# Minibinder design against holo-[acyl-carrier-protein] synthase

Target, bacterial holo-[acyl-carrier-protein] synthase: MQTAHIGTDIIEISRIRKAIKAHSQRILNKIFTKREQEYCLSLTNPYPSFAARFAAKEAVAKALGTGIGKVVRWKDIEILKSSKHPEVYLPERVYKELGISKVLLSISHSREYATAVAVTLI

Starting binder, a helical minibinder of 66 residues: MSAEERAAIKAKAAVVKDLLRQAIADKKLSKRETRAVGEHLEAAIEFGHMERLKNLESLLQETLKQ

The site lay mostly on the target's β-strands, taking in the stretch from Thr3 to Thr8, the strand from Lys102 to His109, and residues between Tyr113 and Leu121. Lys81 and the region around His85 and Pro86 bordered it. Every structure and every verdict on binding here came from computation, and none was measured.

Each step applied one or more edits to the best design so far and was judged against it. The starting binder could not be placed on the target with confidence.

## The binder's helices and connecting loop

The first step was E39G, in the binder's second helix, and predicted binding weakened relative to the starting design. Neither version had a reliable placement, so no contact could explain the result. Glycine generally destabilizes a helix, which may have played a part.

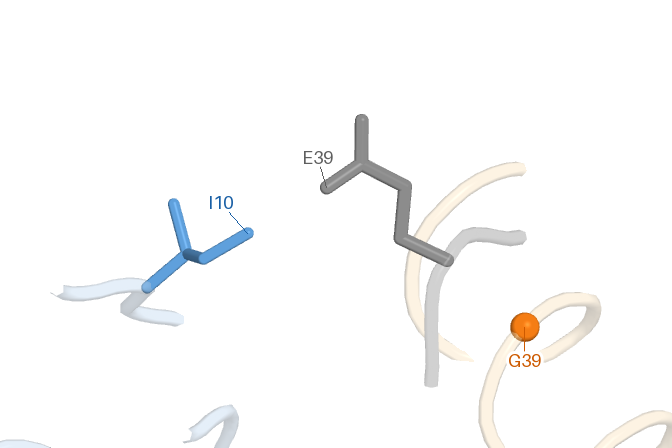
The E39G edit near target Ile10, with the old side chain in gray, the new one in orange and target residues in blue. Throughout, dashed lines are the polar contacts of just the one model drawn; some don't hold up in repeat predictions, and the text doesn't count them.

The predicted outcome of L29Y, E33I and T63L together was a loss of binding. These edits put an aromatic ring in a binder loop and greasy side chains in place of polar ones in the second and third helices. The binder's position remained uncertain, and the loss could not be assigned to any one edit.

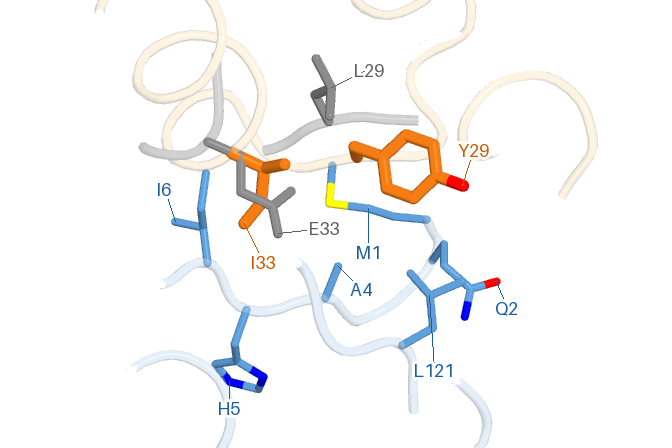
E33I and L29Y near target Met1, Ala4, Ile6 and Leu121, with the old binder laid onto the new pose.

With A44K, F47W and E51L, the binder was expected to hold the target less avidly. Its second helix gained a positive charge and a larger ring, and its third lost an acid. There was again no trustworthy interface from which to read a cause.

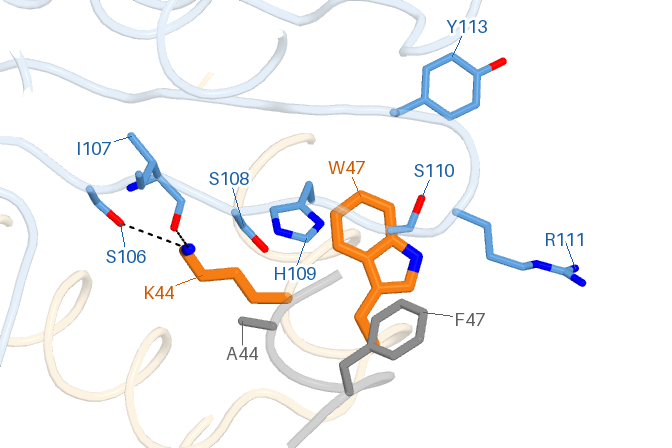
F47W and A44K beside the target stretch from Ser106 to Arg111 and Tyr113.

A43K on its own lowered the predicted affinity. It replaced a small alanine in the binder's second helix with a long, charged lysine. Whether that lysine met the target could not be told from so uncertain a model.

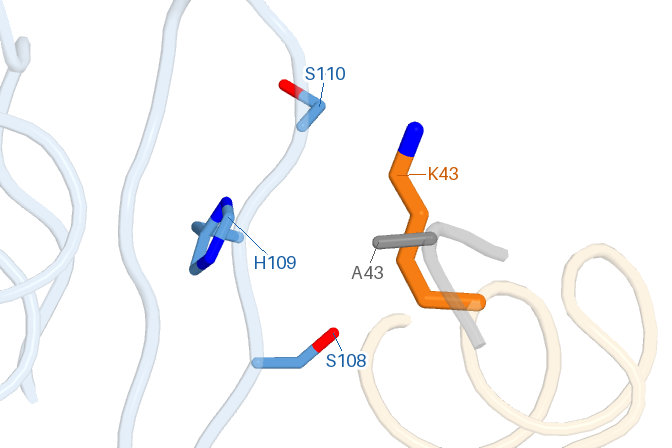
A43K near target Ser108, His109 and Ser110.

It seemed from the prediction that A36R, V37A and E51D left affinity lower. The binder gained an arginine and lost some hydrophobic bulk in its second helix, while an acid in the third became shorter. No dependable binding mode emerged to explain the drop.

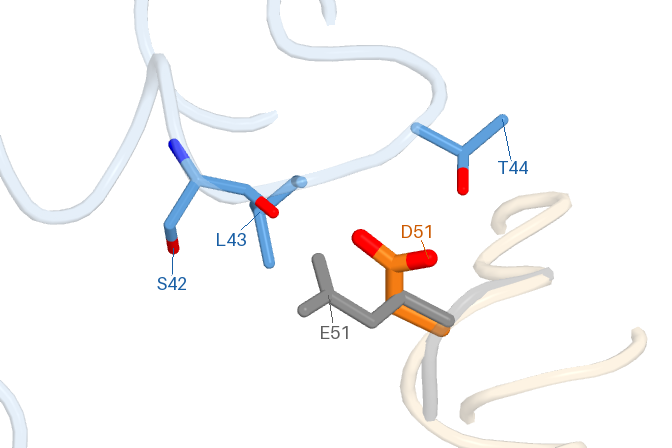
E51D near target Ser42, Leu43 and Thr44, with the old binder laid onto the new pose.

When D26S was made, modelled binding was compromised. The edit removed a negative charge from the binder's first helix, and the complex remained too poorly defined to suggest a reason.

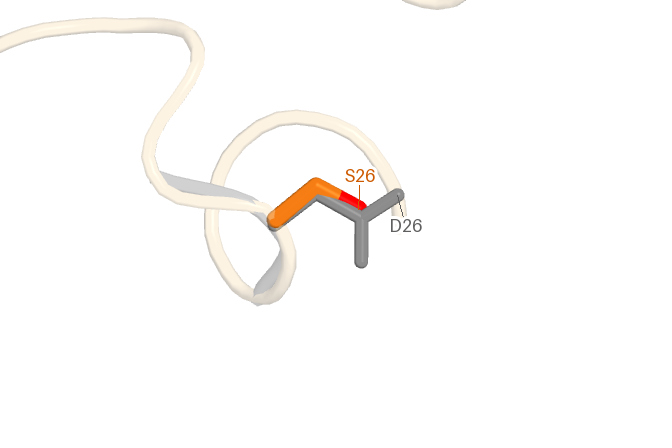
D26S, with the old binder laid onto the new pose and no target residue close enough to be drawn.

For N55L, the computed verdict was weaker binding. Leucine is close to asparagine in size but cannot form side-chain hydrogen bonds. No specific bond could be blamed, as this third-helix position had no credible contacts before or after. None of the edits up to this point was kept.

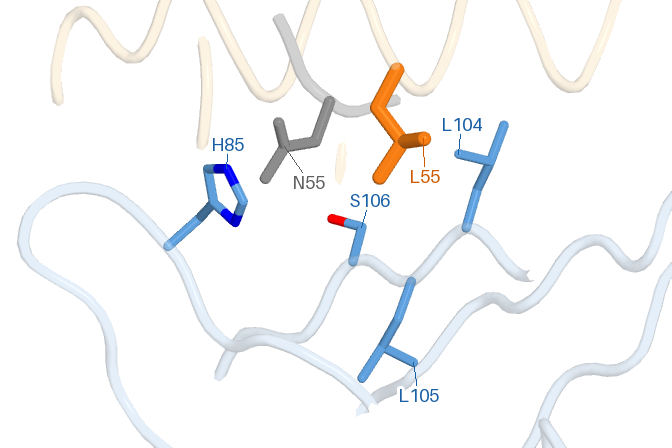
N55L near target His85, Leu104, Leu105 and Ser106.

## The strands around target Thr8 and Ser108

The predicted outcome of R32Y, A36I and E39Q together was a gain in binding. The binder now took up a definite position, with its second helix against the target. Binder Ile36 rested on target Thr8, binder Tyr32 brushed Thr8 and Ile10, and binder Gln39 just reached Thr115.

The edits removed two charges and added hydrophobic bulk along one face of the helix, which plausibly suited the uncharged strand residues opposite. Ile36 made the firmest contact of the three, but no variant isolated its contribution. All three edits were carried forward.

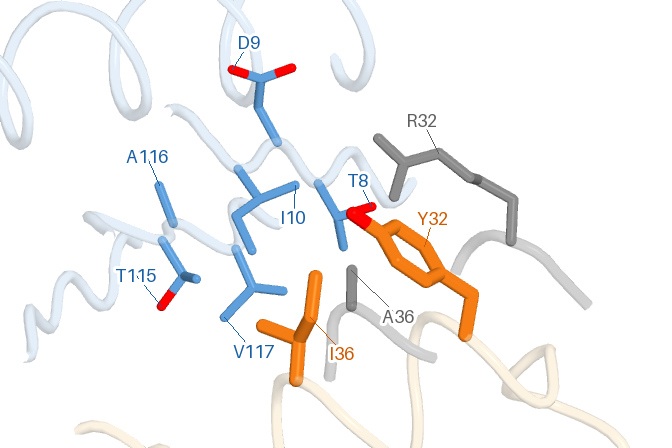
A36I and R32Y facing target Thr8, Ile10, Thr115 and Val117.

With R52G, the binder was predicted to bind far more avidly. Arg52, in its third helix, had formed a hydrogen bond with target Ser108, whereas Gly52 only grazed Ser106, Ile107 and Ser108. The whole binder shifted. Its Tyr32 and Ile36 gained contact with target Ile6, and its His40 moved from target Ser108 to Val117. Binder Glu33 left target Thr8, and binder Val37 left target Val117.

A likely reading was that the long arginine had propped the helix away from the strand, and that removing it allowed a better overall fit, worth more than the lost hydrogen bond. The edit was kept.

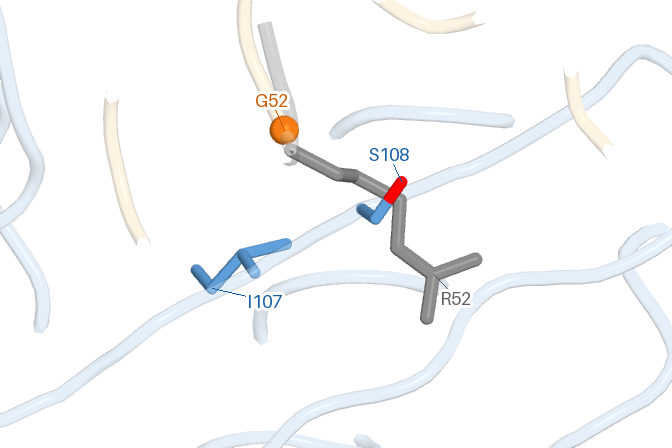
R52G beside target Ile107 and Ser108, with the old binder laid onto the new pose.

## The patch from target Ser106 to Thr115

F47W, this time alone, lowered the predicted affinity and was dropped. Binder Phe47 had lain against target Ser108, His109, Ser110, Tyr113 and Thr115, and tryptophan touched the same residues. The contacts therefore did not explain the loss, though the larger ring may have fitted this patch less comfortably while reaching nothing new.

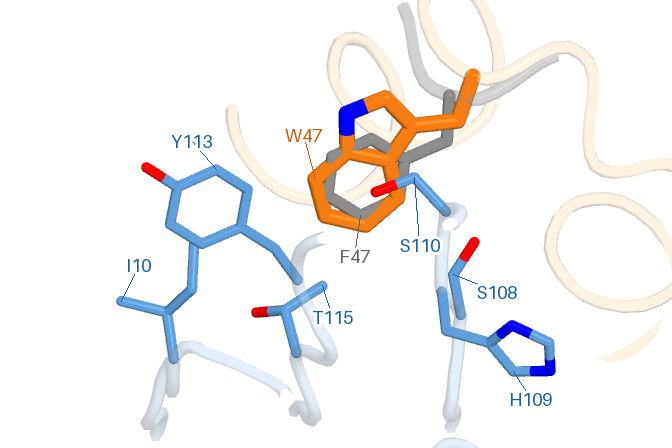
F47W against target Ser108, His109, Ser110, Tyr113 and Thr115.

It appeared that N55T left the computed affinity much lower. Binder Asn55 had sat against target Pro86 and Ser106 and formed a hydrogen bond with the backbone of Ile107. Threonine kept the packing, added target His85 and bonded to Ser106, but lost the bond to Ile107. Nearby, the backbone of binder Gly52 gained a hydrogen bond to target Ser106, while binder His49 lost its bond to the backbone of target His109.

The new bonds evidently did not make up for those to the target's main chain. Asparagine's amide probably had the reach and geometry to pair with the strand backbone, which the shorter, branched threonine lacked. Asn55 stayed.

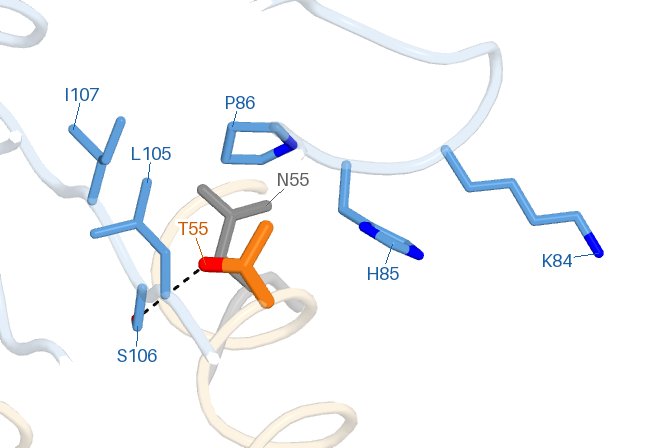
N55T among target His85, Pro86, Ser106 and Ile107.

When A43K was tried again on the best design so far, modelled binding was essentially untouched. Binder Ala43 had made only glancing contact with target Thr115, and lysine added an equally light touch on Ile10. Elsewhere, binder Glu33 gained a hydrogen bond to target Thr3.

The position seemed to lie at the rim of the interface, where a flexible side chain had room but little to gain. The same edit had scored as a loss in the starting binder, so its effect depended on the background. It was not adopted.

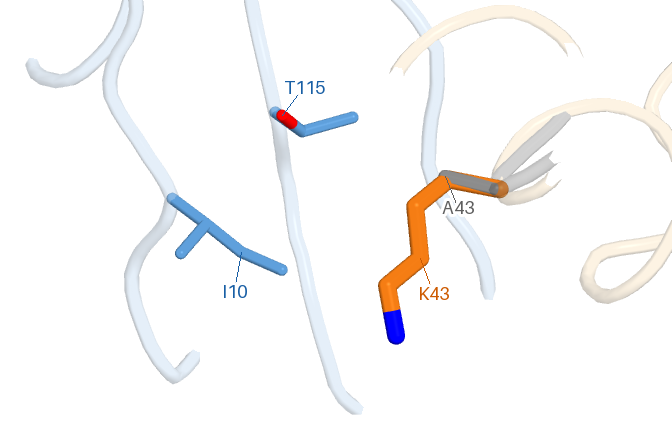
A43K near target Ile10 and Thr115.

For A43V, F47M and E51Y together, the prediction was greatly weakened binding. The binder could no longer be placed reliably. Before the edits, its Phe47 had covered the target patch around His109 and Tyr113, its Glu51 had formed a salt bridge with target Lys81, and its Ala43 had skimmed target Thr115.

Methionine lacks a flat ring, tyrosine lacks the charge for a salt bridge, and valine is less suited to a helix than alanine. Any of these could have contributed, and all three edits were discarded.

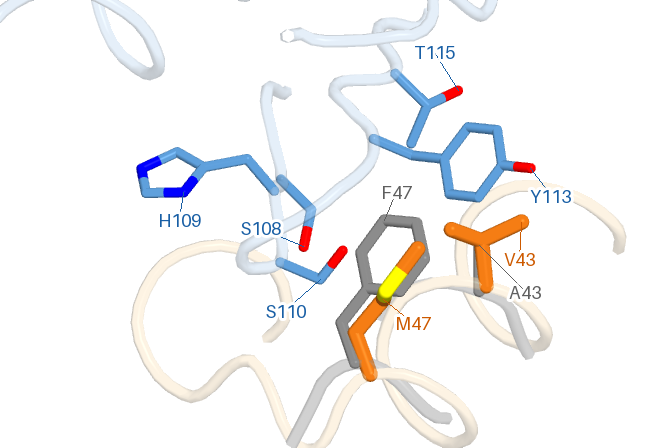
F47M and A43V near target Ser108, His109, Ser110, Tyr113 and Thr115, with the variant laid onto the earlier design's pose.

The predicted outcome of H49D was no real change in binding. His49, in the loop between the binder's second and third helices, had formed hydrogen bonds with target Ser108 and the backbone of His109, and had leaned on both residues. Aspartate preserved both bonds but gave up the packing against His109, and binder Phe47 lost contact with target Thr115.

This suggested that hydrogen bonding mattered more here than the ring itself. With no advantage to aspartate, His49 was retained.

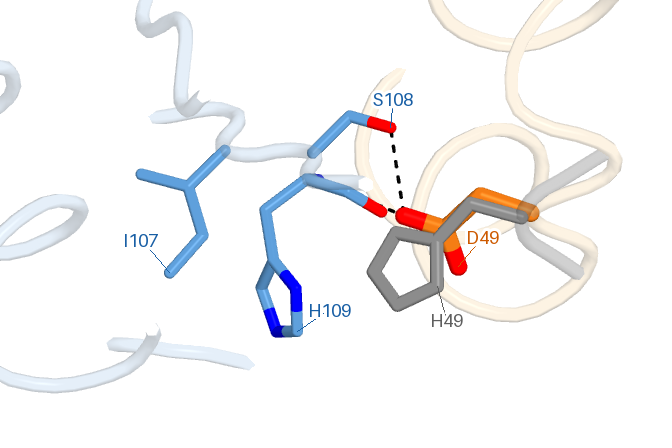
H49D beside target Ile107, Ser108 and His109.

## The surface around target Thr3 and Leu104

With T63L alone, the binder was expected to bind more avidly. Thr63, near the end of its third helix, had only brushed target Leu104. Leucine also reached Thr3 and Leu121, though all these contacts were light. The backbone of binder Lys28 gained a hydrogen bond to target Thr3, and binder Gln66 settled against target Met1, while binder Leu59 lost contact with target Val119.

Leucine suits both a helix and a hydrophobic surface better than threonine does, and it may have helped seat this end of the binder. The edit had earlier been part of a losing combination with L29Y and E33I, which showed how little a grouped result says about each member. T63L was carried forward.

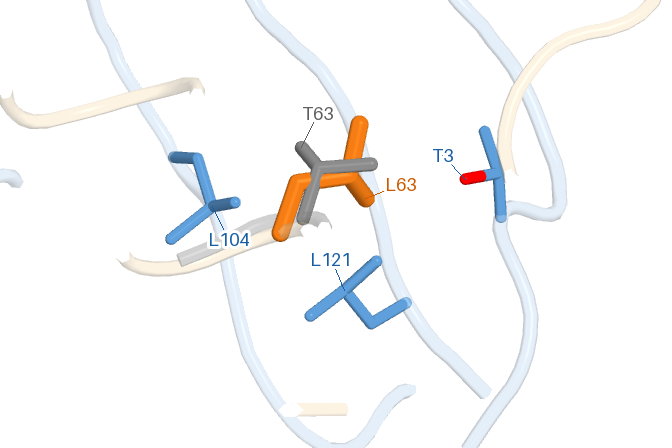
T63L near target Thr3, Leu104 and Leu121.

K28P, E33D and L59I together lowered the predicted affinity. Binder Lys28 had bonded to target Thr3 through its backbone, whereas proline, which has no backbone NH to donate, made no lasting contact. Binder Glu33 had lain against target Thr3 and Ile6, and the shorter aspartate bonded to Thr8 instead. At binder position 59, isoleucine kept target Leu104 and Leu105 but traded Ser106 for Val117 and Val119.

The binder also moved. Its Tyr32 and Ile36 left target Ile6, its Leu29 took their place, and Ile36 reached target Asp9 and Ile10. Binder His40 lost contact with target Ala116. The new alignment presumably fitted less well, but the edits could not be judged separately, and none was kept.

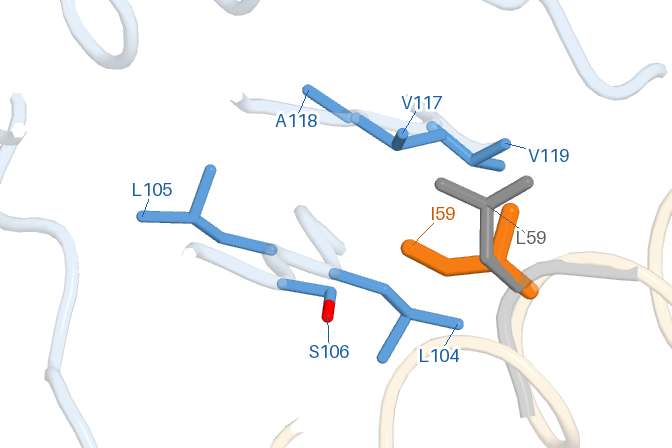
L59I near target Leu104, Leu105, Ser106, Val117 and Val119, with the old binder laid onto the new pose.

## The whole interface

The best design overall carried R32Y, A36I, E39Q, R52G and T63L. It was predicted to bind far better than the starting binder, and its modelled interface was confident.

Final binder: MSAEERAAIKAKAAVVKDLLRQAIADKKLSKYETRIVGQHLEAAIEFGHMEGLKNLESLLQELLKQ

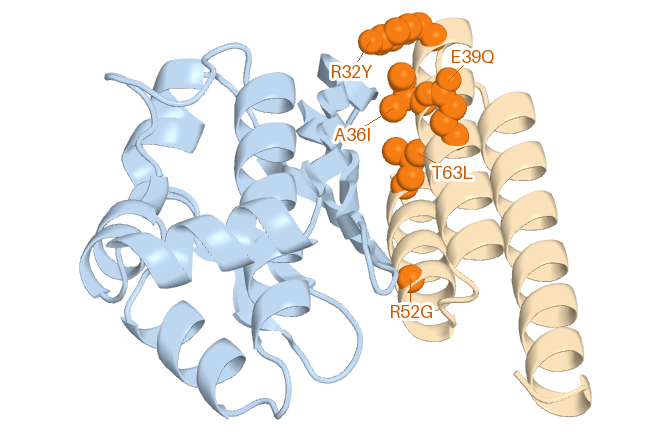
The final complex, with the target in pale blue, the binder in pale orange and the side chains that differ from the start as orange spheres.

The predictions favored a binder that laid its second and third helices closely along the target's strands. On one side, binder Tyr32, Glu33 and Ile36 covered target Ile6, with Glu33 also on Thr3 and Ile36 on Thr8. Aromatic and aliphatic bulk seemed to suit positions 32 and 36, although the two were only introduced together. On the other side, binder Leu59 covered target Leu104 to Ser106, and leucine was preferred to threonine at binder position 63.

In the middle, the models favored glycine over arginine at binder position 52, phenylalanine over tryptophan at 47, and asparagine at 55 to reach the backbone of target Ile107. Position 49 accepted histidine or aspartate, both able to bond to target Ser108 and the His109 backbone. Binder His40 and the backbone of Leu56 bonded to target Ser106, while binder Glu51 and Glu62 paired with target Lys81 and Lys102, though none of these was tested alone in the bound arrangement.

The changes to avoid, according to the predictions, were a long side chain at binder position 52, a larger ring at 47 and threonine at 55. Combinations that removed the Phe47 ring along with the Glu51 charge, or that pulled Tyr32 and Ile36 off target Ile6, were also disfavored.